The target is a Mis18 domain-containing protein from Patellogastropoda, the true limpets, possibly a single domain of it: MDSSPPLREKKDSFHDLPIVFQCENCRTIIGDSFASVSSNSTLKMVTLDRVTKKVRIRDKLVSSSHTTDLGSSYNPLACETCNSDLGRIYRTTTIHLDELRDKFSLYVDRLSCYQIGSEEQKASLSSAAIPSVHYLQQQIIKLQAVSVSLNGRLMEIEDRLKEDSS

The starting binder is a nanobody: QVQLVESGGGLVQAGGSLRLSCAASGYIESIKITGWYRQAPGKERELVAGIYSVGDAAYYADSVKGRFTISRDNAKNTVYLQMNSLKPEDTAVYYCAATLFKDSSRIYWGQGTQVTVSS

Structure prediction before any mutation:
Amino acid sequence: MDSSPPLREKKDSFHDLPIVFQCENCRTIIGDSFASVSSNSTLKMVTLDRVTKKVRIRDKLVSSSHTTDLGSSYNPLACETCNSDLGRIYRTTTIHLDELRDKFSLYVDRLSCYQIGSEEQKASLSSAAIPSVHYLQQQIIKLQAVSVSLNGRLMEIEDRLKEDSS
Amino acid sequence: QVQLVESGGGLVQAGGSLRLSCAASGYIESIKITGWYRQAPGKERELVAGIYSVGDAAYYADSVKGRFTISRDNAKNTVYLQMNSLKPEDTAVYYCAATLFKDSSRIYWGQGTQVTVSS
Repeated sequence: MDSSPPLREKKDSFHDLPIVFQCENCRTIIGDSFASVSSNSTLKMVTLDRVTKKVRIRDKLVSSSHTTDLGSSYNPLACETCNSDLGRIYRTTTIHLDELRDKFSLYVDRLSCYQIGSEEQKASLSSAAIPSVHYLQQQIIKLQAVSVSLNGRLMEIEDRLKEDSS
Repeated sequence: QVQLVESGGGLVQAGGSLRLSCAASGYIESIKITGWYRQAPGKERELVAGIYSVGDAAYYADSVKGRFTISRDNAKNTVYLQMNSLKPEDTAVYYCAATLFKDSSRIYWGQGTQVTVSS
């Protein structure tokens, strides 16, 4: 049981550097790597146990025709902002896919991602050319969504610390 | 469950280049992040670079940014570290490392490969 809360610990490990998943089409924030629970290279999906409210579950149940998940059924997932197809939430699964049931499986090629806290040197765009207003607006929206997501995760961590300490 | 095998280390002159490879085997679908740590004599092991299994997101330590590039070849289940403009300060044992989705608090280590940069 940890008795000392970390205040300003050095973040020198892979699991301390989360990434944010965005819709490839509109850059709406879908989720982050803390929620990721598995990936499947054959189906080309990453599975999260939670997503943002910008992921809509479509009502229509679909039976899979792909050989890997034949006999499974799912509801399609869509981006609330741009209506793009994002993935699926399986409702029935074959044995090898049972861990995906009722979780958000997102198509890898429909996601864009970046690392929170990374000082990506994309400033070369600003030094070479002035970014468009649309591009800047998209970056602002991204930052706003990340801030909301971080607050939610902080509250979750605070709840866990209350459980682990007096 | 996951085995990591490094290769590509060696002796190189300052300013030279070297490419490290890390081949993963076993339950590779469970890998969340793969990358590289290094440890110089008398120093603590430090994170150098990492790449996520989803997309192309990568992390670089400040000391290697612009000189090192991490990449992934999914067909070969191999992660590469291209090291350019090498400095004597880069001399260390380089360890391939991975974390898994379901046990992200544990780091799996390769055996390490020596990189020596002579002046």

The target site comprises a helix and loop running from Lys11 to Leu17, together with strand residues such as Ile19, Phe21, Ser33 and Cys113 and their neighbors. Residues are numbered sequentially along each chain, not by an antibody scheme. All structures and binding effects here are computed, not measured.

Each mutant is compared with the parent, the best design so far. The first parent is the starting nanobody, which has no reliable pose on the target.

## Mutant 1: Y52V and F101Y

Evaluating Y52V with F101Y suggests poorer binding. The pair trades an aromatic ring in CDR2 for a small branched side chain and adds a hydroxyl in CDR3. Neither parent nor mutant docks convincingly, so contacts cannot explain the result.

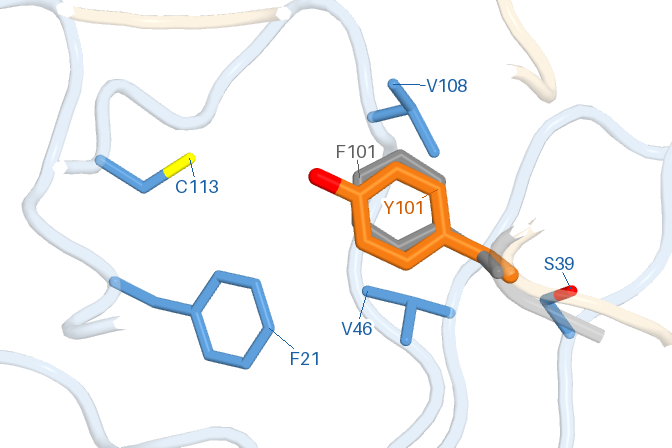
F101Y near target Phe21, Val108 and Cys113, with the parent overlaid on the mutant's pose, the old side chain gray, the new one orange and target residues blue. The close-ups each come from a single predicted structure, whose polar contacts are dashed; the text follows the consensus of the predictions, so the two can differ.

## Mutant 2: Y52I and Y59I

Introduce Y52I and Y59I, and predicted binding declines. Two CDR2 tyrosines lose their rings and hydroxyls, but the pose remains too uncertain to say which loss matters.

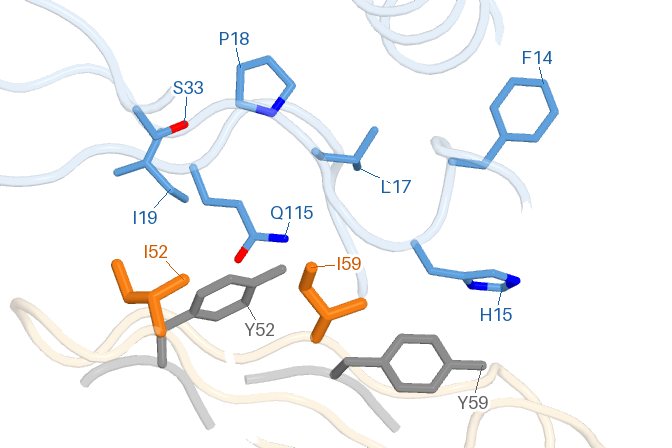
Y52I and Y59I with target residues including Leu17, Ile19 and Gln115.

## Mutant 3: G50A and F101Q

In the model, G50A with F101Q appears to compromise binding. CDR2 gains a methyl group, and a CDR3 ring becomes a polar amide. Again there is no dependable interface to interpret.

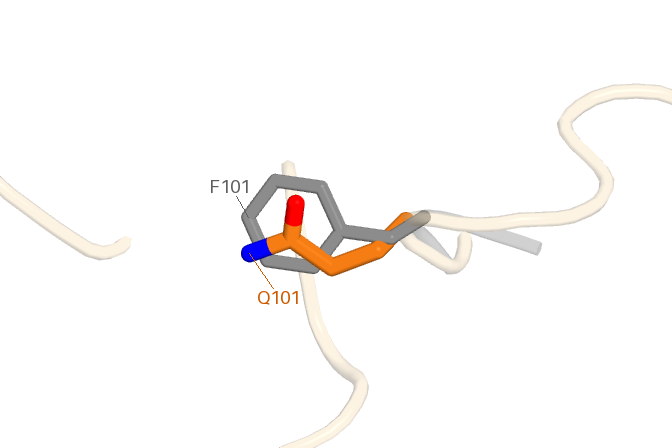
F101Q, with the parent overlaid on the mutant's pose and no target residue close enough to draw.

## Mutant 4: G55M and A58P

The G55M/A58P mutant's predicted affinity increases, and a credible pose emerges. In CDR2, Met55 lies against target Phe21, Val108 and Cys113, while Pro58 grazes target Gln115. A flexible nonpolar side chain plausibly fills a hydrophobic patch that glycine cannot, though proline may also help by stiffening the loop. This mutant becomes the parent.

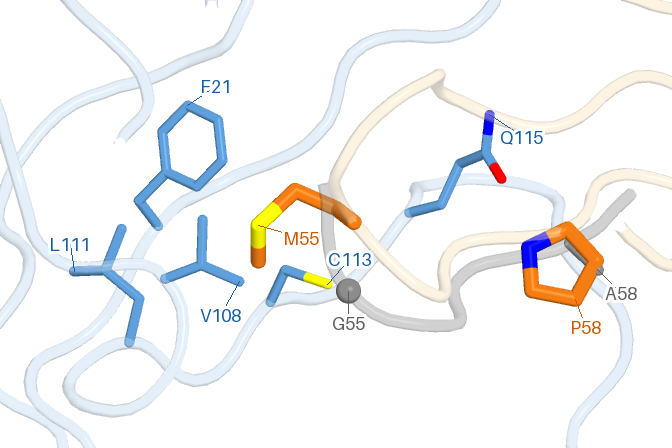
G55M and A58P with target Phe21, Val108, Cys113 and Gln115.

## Mutant 5: P58S and K102E

Modelling P58S with K102E suggests weaker binding. Ser58 brushes target Gln115 much as proline does. In CDR3, however, Lys102 forms a salt bridge with target Glu99, whereas Glu102 finds no lasting partner, and the pose shifts. The charge reversal is a likely cause, although it is not tested alone.

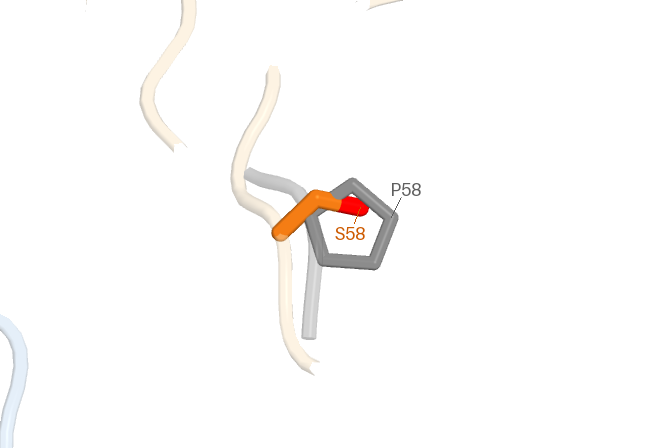
P58S, with the parent overlaid on the mutant's pose and no target residue within drawing range.

## Mutant 6: Y59N and A97W

Introduce Y59N and A97W, and the prediction is a steep decline in binding. In the parent, CDR2 Tyr59 rests on target Leu17 and CDR3 Ala97 on target Phe14; the mutant has no reliable pose. Asparagine offers less nonpolar surface, and tryptophan may be too bulky for the space beside target Phe14.

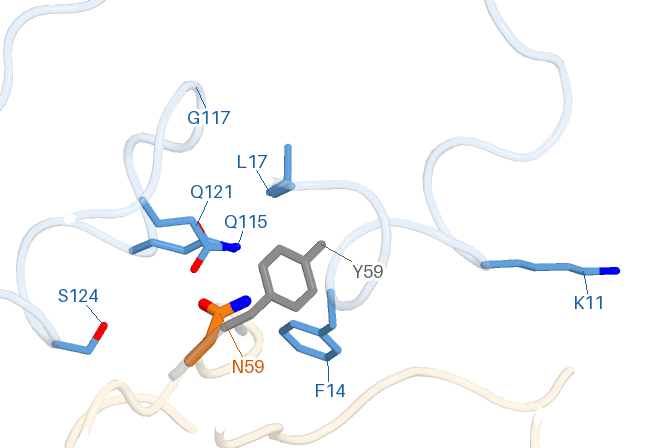
Y59N with target residues including Phe14, Leu17 and Gln115.

## Mutant 7: M55L and A57P

By computation, M55L with A57P appears to compromise binding severely. The parent's Met55 covers the patch around target Phe21 and its Ala57 meets target Ile19, but the mutant no longer docks convincingly. Branched leucine may fit less well than methionine, or proline may distort CDR2.

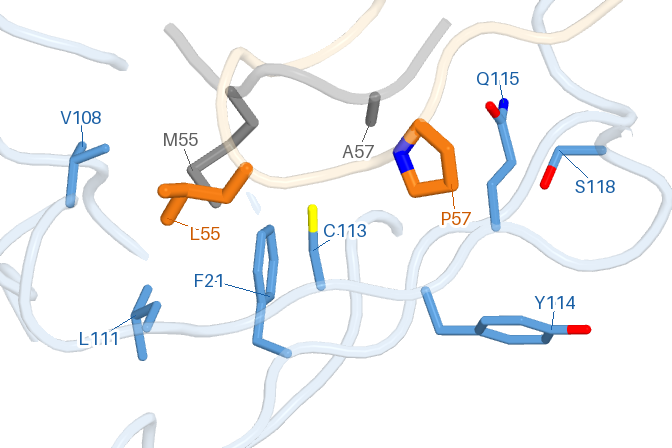
M55L and A57P, overlaid on the parent's pose, near target Phe21, Cys113 and Gln115.

## Mutant 8: D56G and P58T

The D56G/P58T mutant's predicted affinity is roughly maintained. Gly56 gives up aspartate's marginal contact with target Cys113, and Thr58 keeps proline's light touch on target Gln115. Both CDR2 side chains seem peripheral in this pose. The parent is kept.

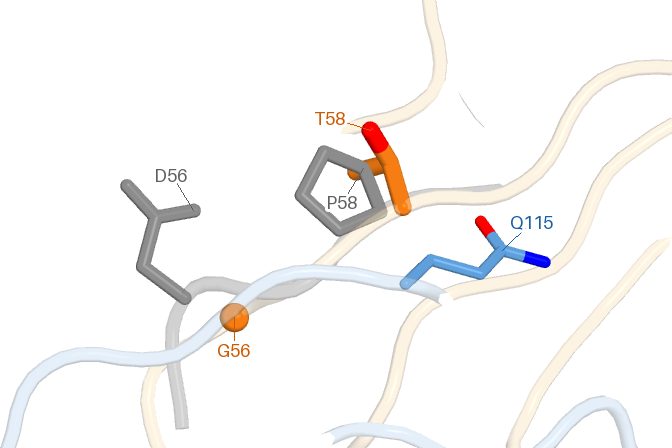
D56G and P58T with target Gln115.

## Mutant 9: Y52F and S105Q

Evaluating Y52F with S105Q suggests better binding. In CDR2, Tyr52 contacts target Ile19 and Ser33 and hydrogen-bonds to that serine and the target Leu17 backbone. Phe52 forfeits those bonds and, in a shifted pose, sits against target Ile19 and Phe21, nonpolar neighbors that suit a plain ring.

In CDR3, Ser105 has no stable contact, whereas Gln105 and the adjacent Ser104 both make backbone hydrogen bonds to target His15. Either mutation could account for the gain, and both pass into the new parent.

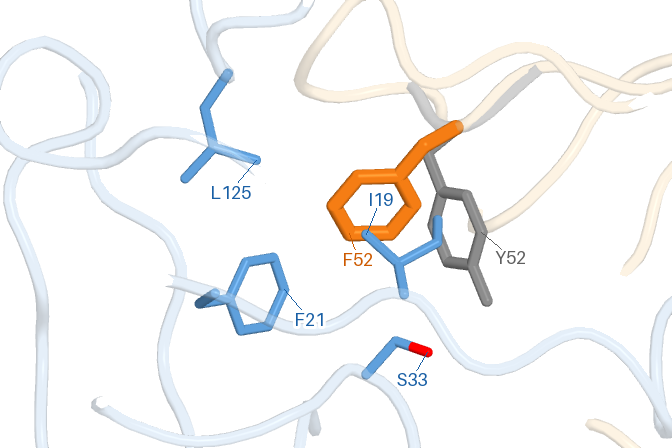
Y52F near target Ile19, Phe21 and Ser33, with the parent overlaid on the mutant's pose.

## Mutant 10: R106Y and I107T

Introduce R106Y and I107T, and computed binding falls. Both original CDR3 residues lightly touch target His15. After a shift in pose, Tyr106 leans on target Arg8 and Thr107 skims target Leu7, Arg8 and Asp12. Binder Tyr37, Ala97 and Thr99 all lose their hold on target Phe14, which probably outweighs the new contacts.

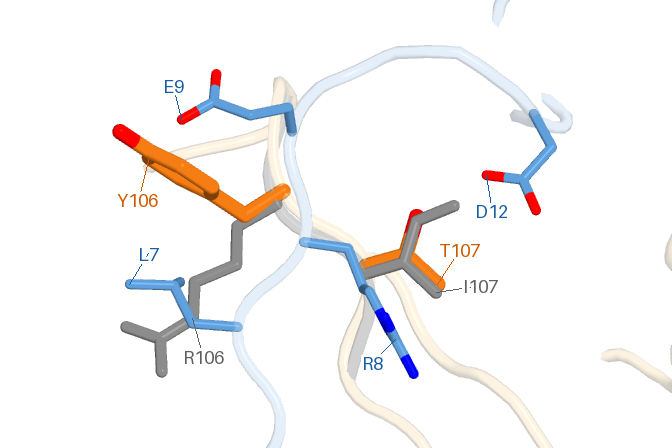
R106Y and I107T near target Leu7, Arg8 and Asp12, with the parent overlaid on the mutant's pose.

## Mutant 11: F52M and S104L

In the model, F52M with S104L appears to weaken binding sharply. No reliable pose remains to replace the packing of Phe52 on target Ile19 and Phe21, or the backbone bond from Ser104 to target His15. Valine, isoleucine and methionine at binder position 52 have all appeared in poorer mutants, hinting that a ring is preferred, though each came with a second mutation.

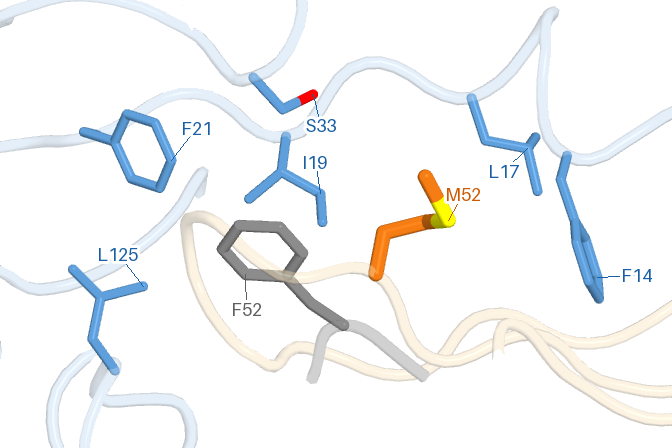
F52M, overlaid on the parent's pose, near target Ile19, Phe21 and Ser33.

## Mutant 12: I33W and V54Y

The I33W/V54Y mutant's predicted affinity decreases greatly, and its pose becomes uncertain. In the parent, CDR1 Ile33 contacts target Phe14, and CDR2 Val54 fits against target Val46 and Val108. Large rings may overcrowd one or both of these spots.

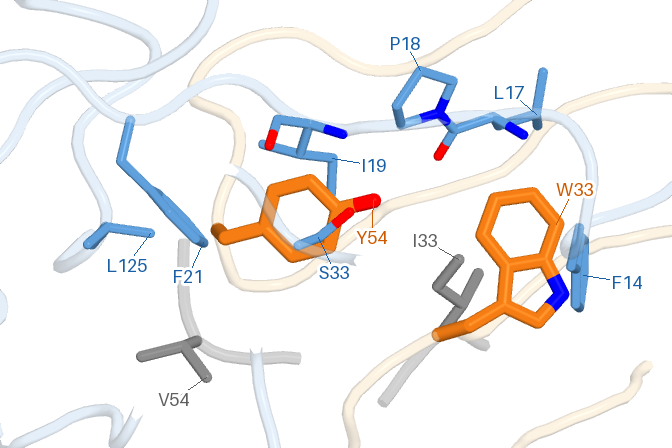
I33W and V54Y, overlaid on the parent's pose, near target Phe14, Leu17, Ile19 and Phe21.

## Mutant 13: T34A and R106I

Modelling T34A with R106I suggests much poorer binding. In CDR1, Ala34 grazes target Phe14 just as threonine does, while Ile106 loses arginine's faint contact with target His15. The pose shifts, separating binder Val54 from target Val108. These modest changes do not readily explain so large a drop.

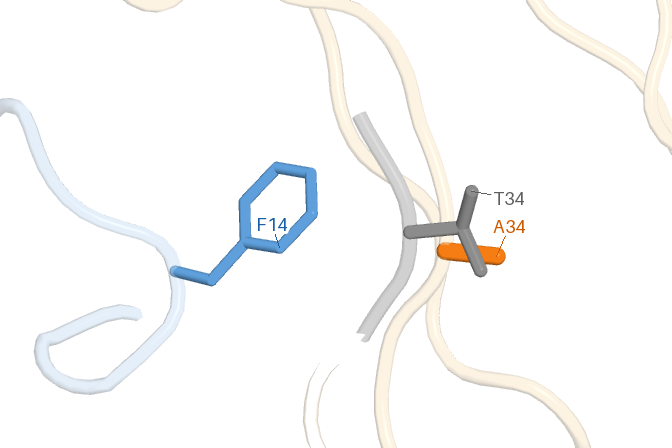
T34A with target Phe14.

## Mutant 14: I33Q and I107T

Introduce I33Q and I107T, and predicted binding improves. Where Ile33 meets only target Phe14, Gln33 lies along target Phe14, Asp16 and Leu17 and hydrogen-bonds to the backbone of target His15 and Leu17. Thr107 replaces isoleucine's glancing contacts at target Ser13 and His15 with packing on target Phe14 and a hydrogen bond to its backbone. An amide and a hydroxyl can pair with a loop's exposed peptide groups, as isoleucine cannot.

The pose shifts, and binder Lys32 gains a salt bridge with target Asp16. Binder Tyr37 and Ser104 lose their hydrogen bonds to the loop, and binder Tyr59 leaves target Leu17. Since I107T also occurs in the poorer mutant 10, any benefit from it seems to depend on context. Both mutations enter the new parent.

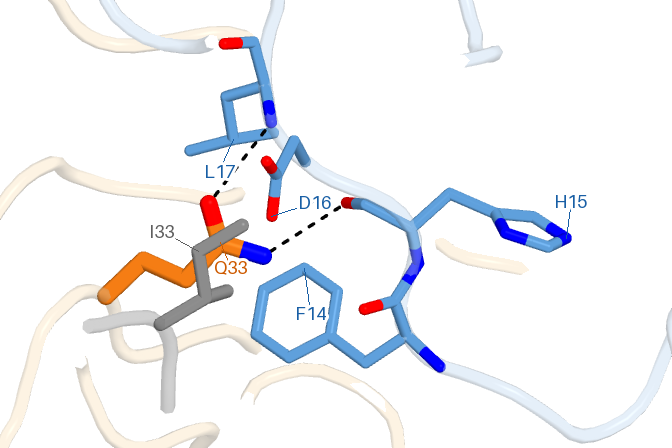
I33Q with target Phe14, His15, Asp16 and Leu17.

## Mutant 15: D56G and R106Y

By computation, D56G with R106Y appears to impair binding severely, leaving no reliable pose. In the parent, Asp56 only brushes target Cys113 and Arg106 has no stable partner, so contacts offer little explanation. The earlier tolerance of D56G in mutant 8 casts suspicion on R106Y.

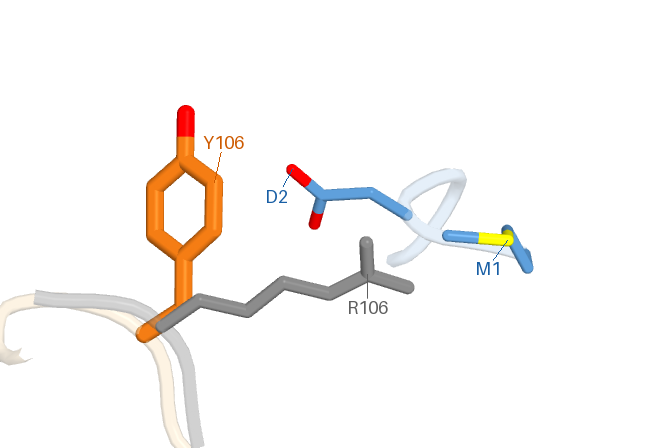
R106Y, overlaid on the parent's pose, near target Met1 and Asp2.

## Mutant 16: I28T and R106Y

The I28T/R106Y mutant's predicted affinity decreases markedly. CDR1 position 28 makes no steady target contact with either side chain. Unlike arginine, Tyr106 packs against target Arg8, Glu9 and Lys10. Binder Tyr37, Arg45 and Tyr59 also gain contacts with target Ser13, Glu9 (a salt bridge) and Leu17, respectively. These gains leave the decline unexplained, but every mutant lacking Arg106 fares worse, so it may support the shape of CDR3.

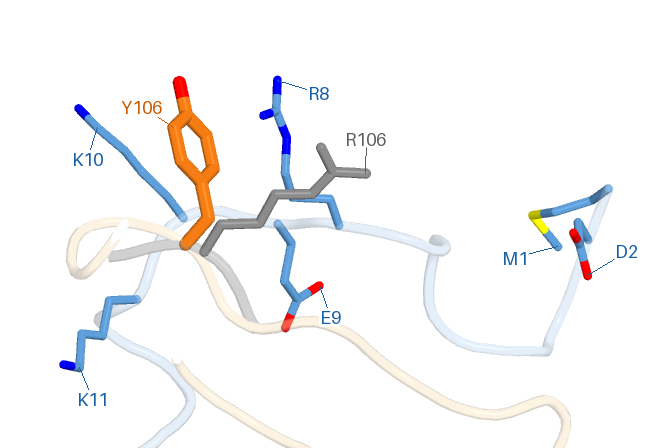
R106Y with target residues including Arg8, Glu9 and Lys10.

## What the target asks of a binder

The best design is mutant 14, carrying I33Q, Y52F, G55M, A58P, S105Q and I107T: QVQLVESGGGLVQAGGSLRLSCAASGYIESIKQTGWYRQAPGKERELVAGIFSVMDAPYYADSVKGRFTISRDNAKNTVYLQMNSLKPEDTAVYYCAATLFKDSQRTYWGQGTQVTVSS

Its predicted binding is far better than that of the starting nanobody, although the modelled interface is only moderately certain.

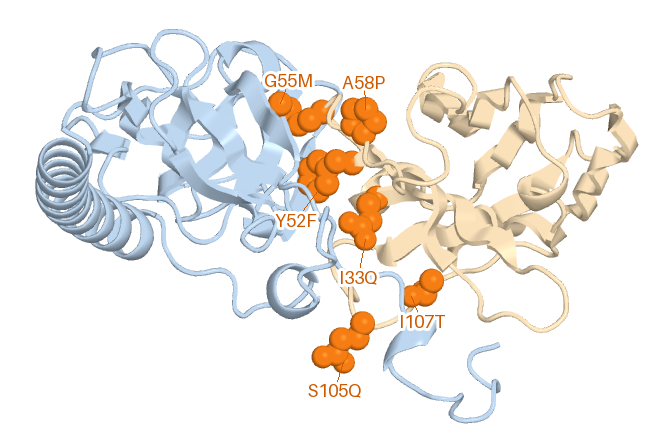
The final complex, with the target pale blue, the binder pale orange and side chains that differ from the start as orange spheres.

The predictions favor a binder that grips two regions. At the target's loop, Phe14 is surrounded by binder Gln33, Tyr37, Leu47, Ala97, Thr99 and Thr107. Modestly sized polar side chains at binder positions 33 and 107 combine packing with hydrogen bonds to the loop backbone. Nearby, binder Lys32 and Glu44 complement the charges of target Asp16 and Lys11.

The target's strands favor nonpolar partners: an aromatic ring at binder position 52 for target Ile19, Phe21 and Ser33, and a flexible methionine at 55 for target Phe21 and Leu111 to Cys113. Compact binder Val54 and Ala57 meet target Val46 and Ile19. Binder residues 57 to 59 engage target Gln115, and binder Phe101 covers target Ser36 to Ser39.

The predictions disfavor bulky rings at binder positions 33, 54 and 97, nonaromatic residues at 52 and 59, leucine at 55 with proline at 57, an acidic residue at 102, and replacement of Arg106. Because every mutant carries two mutations, these single-position preferences remain inferences.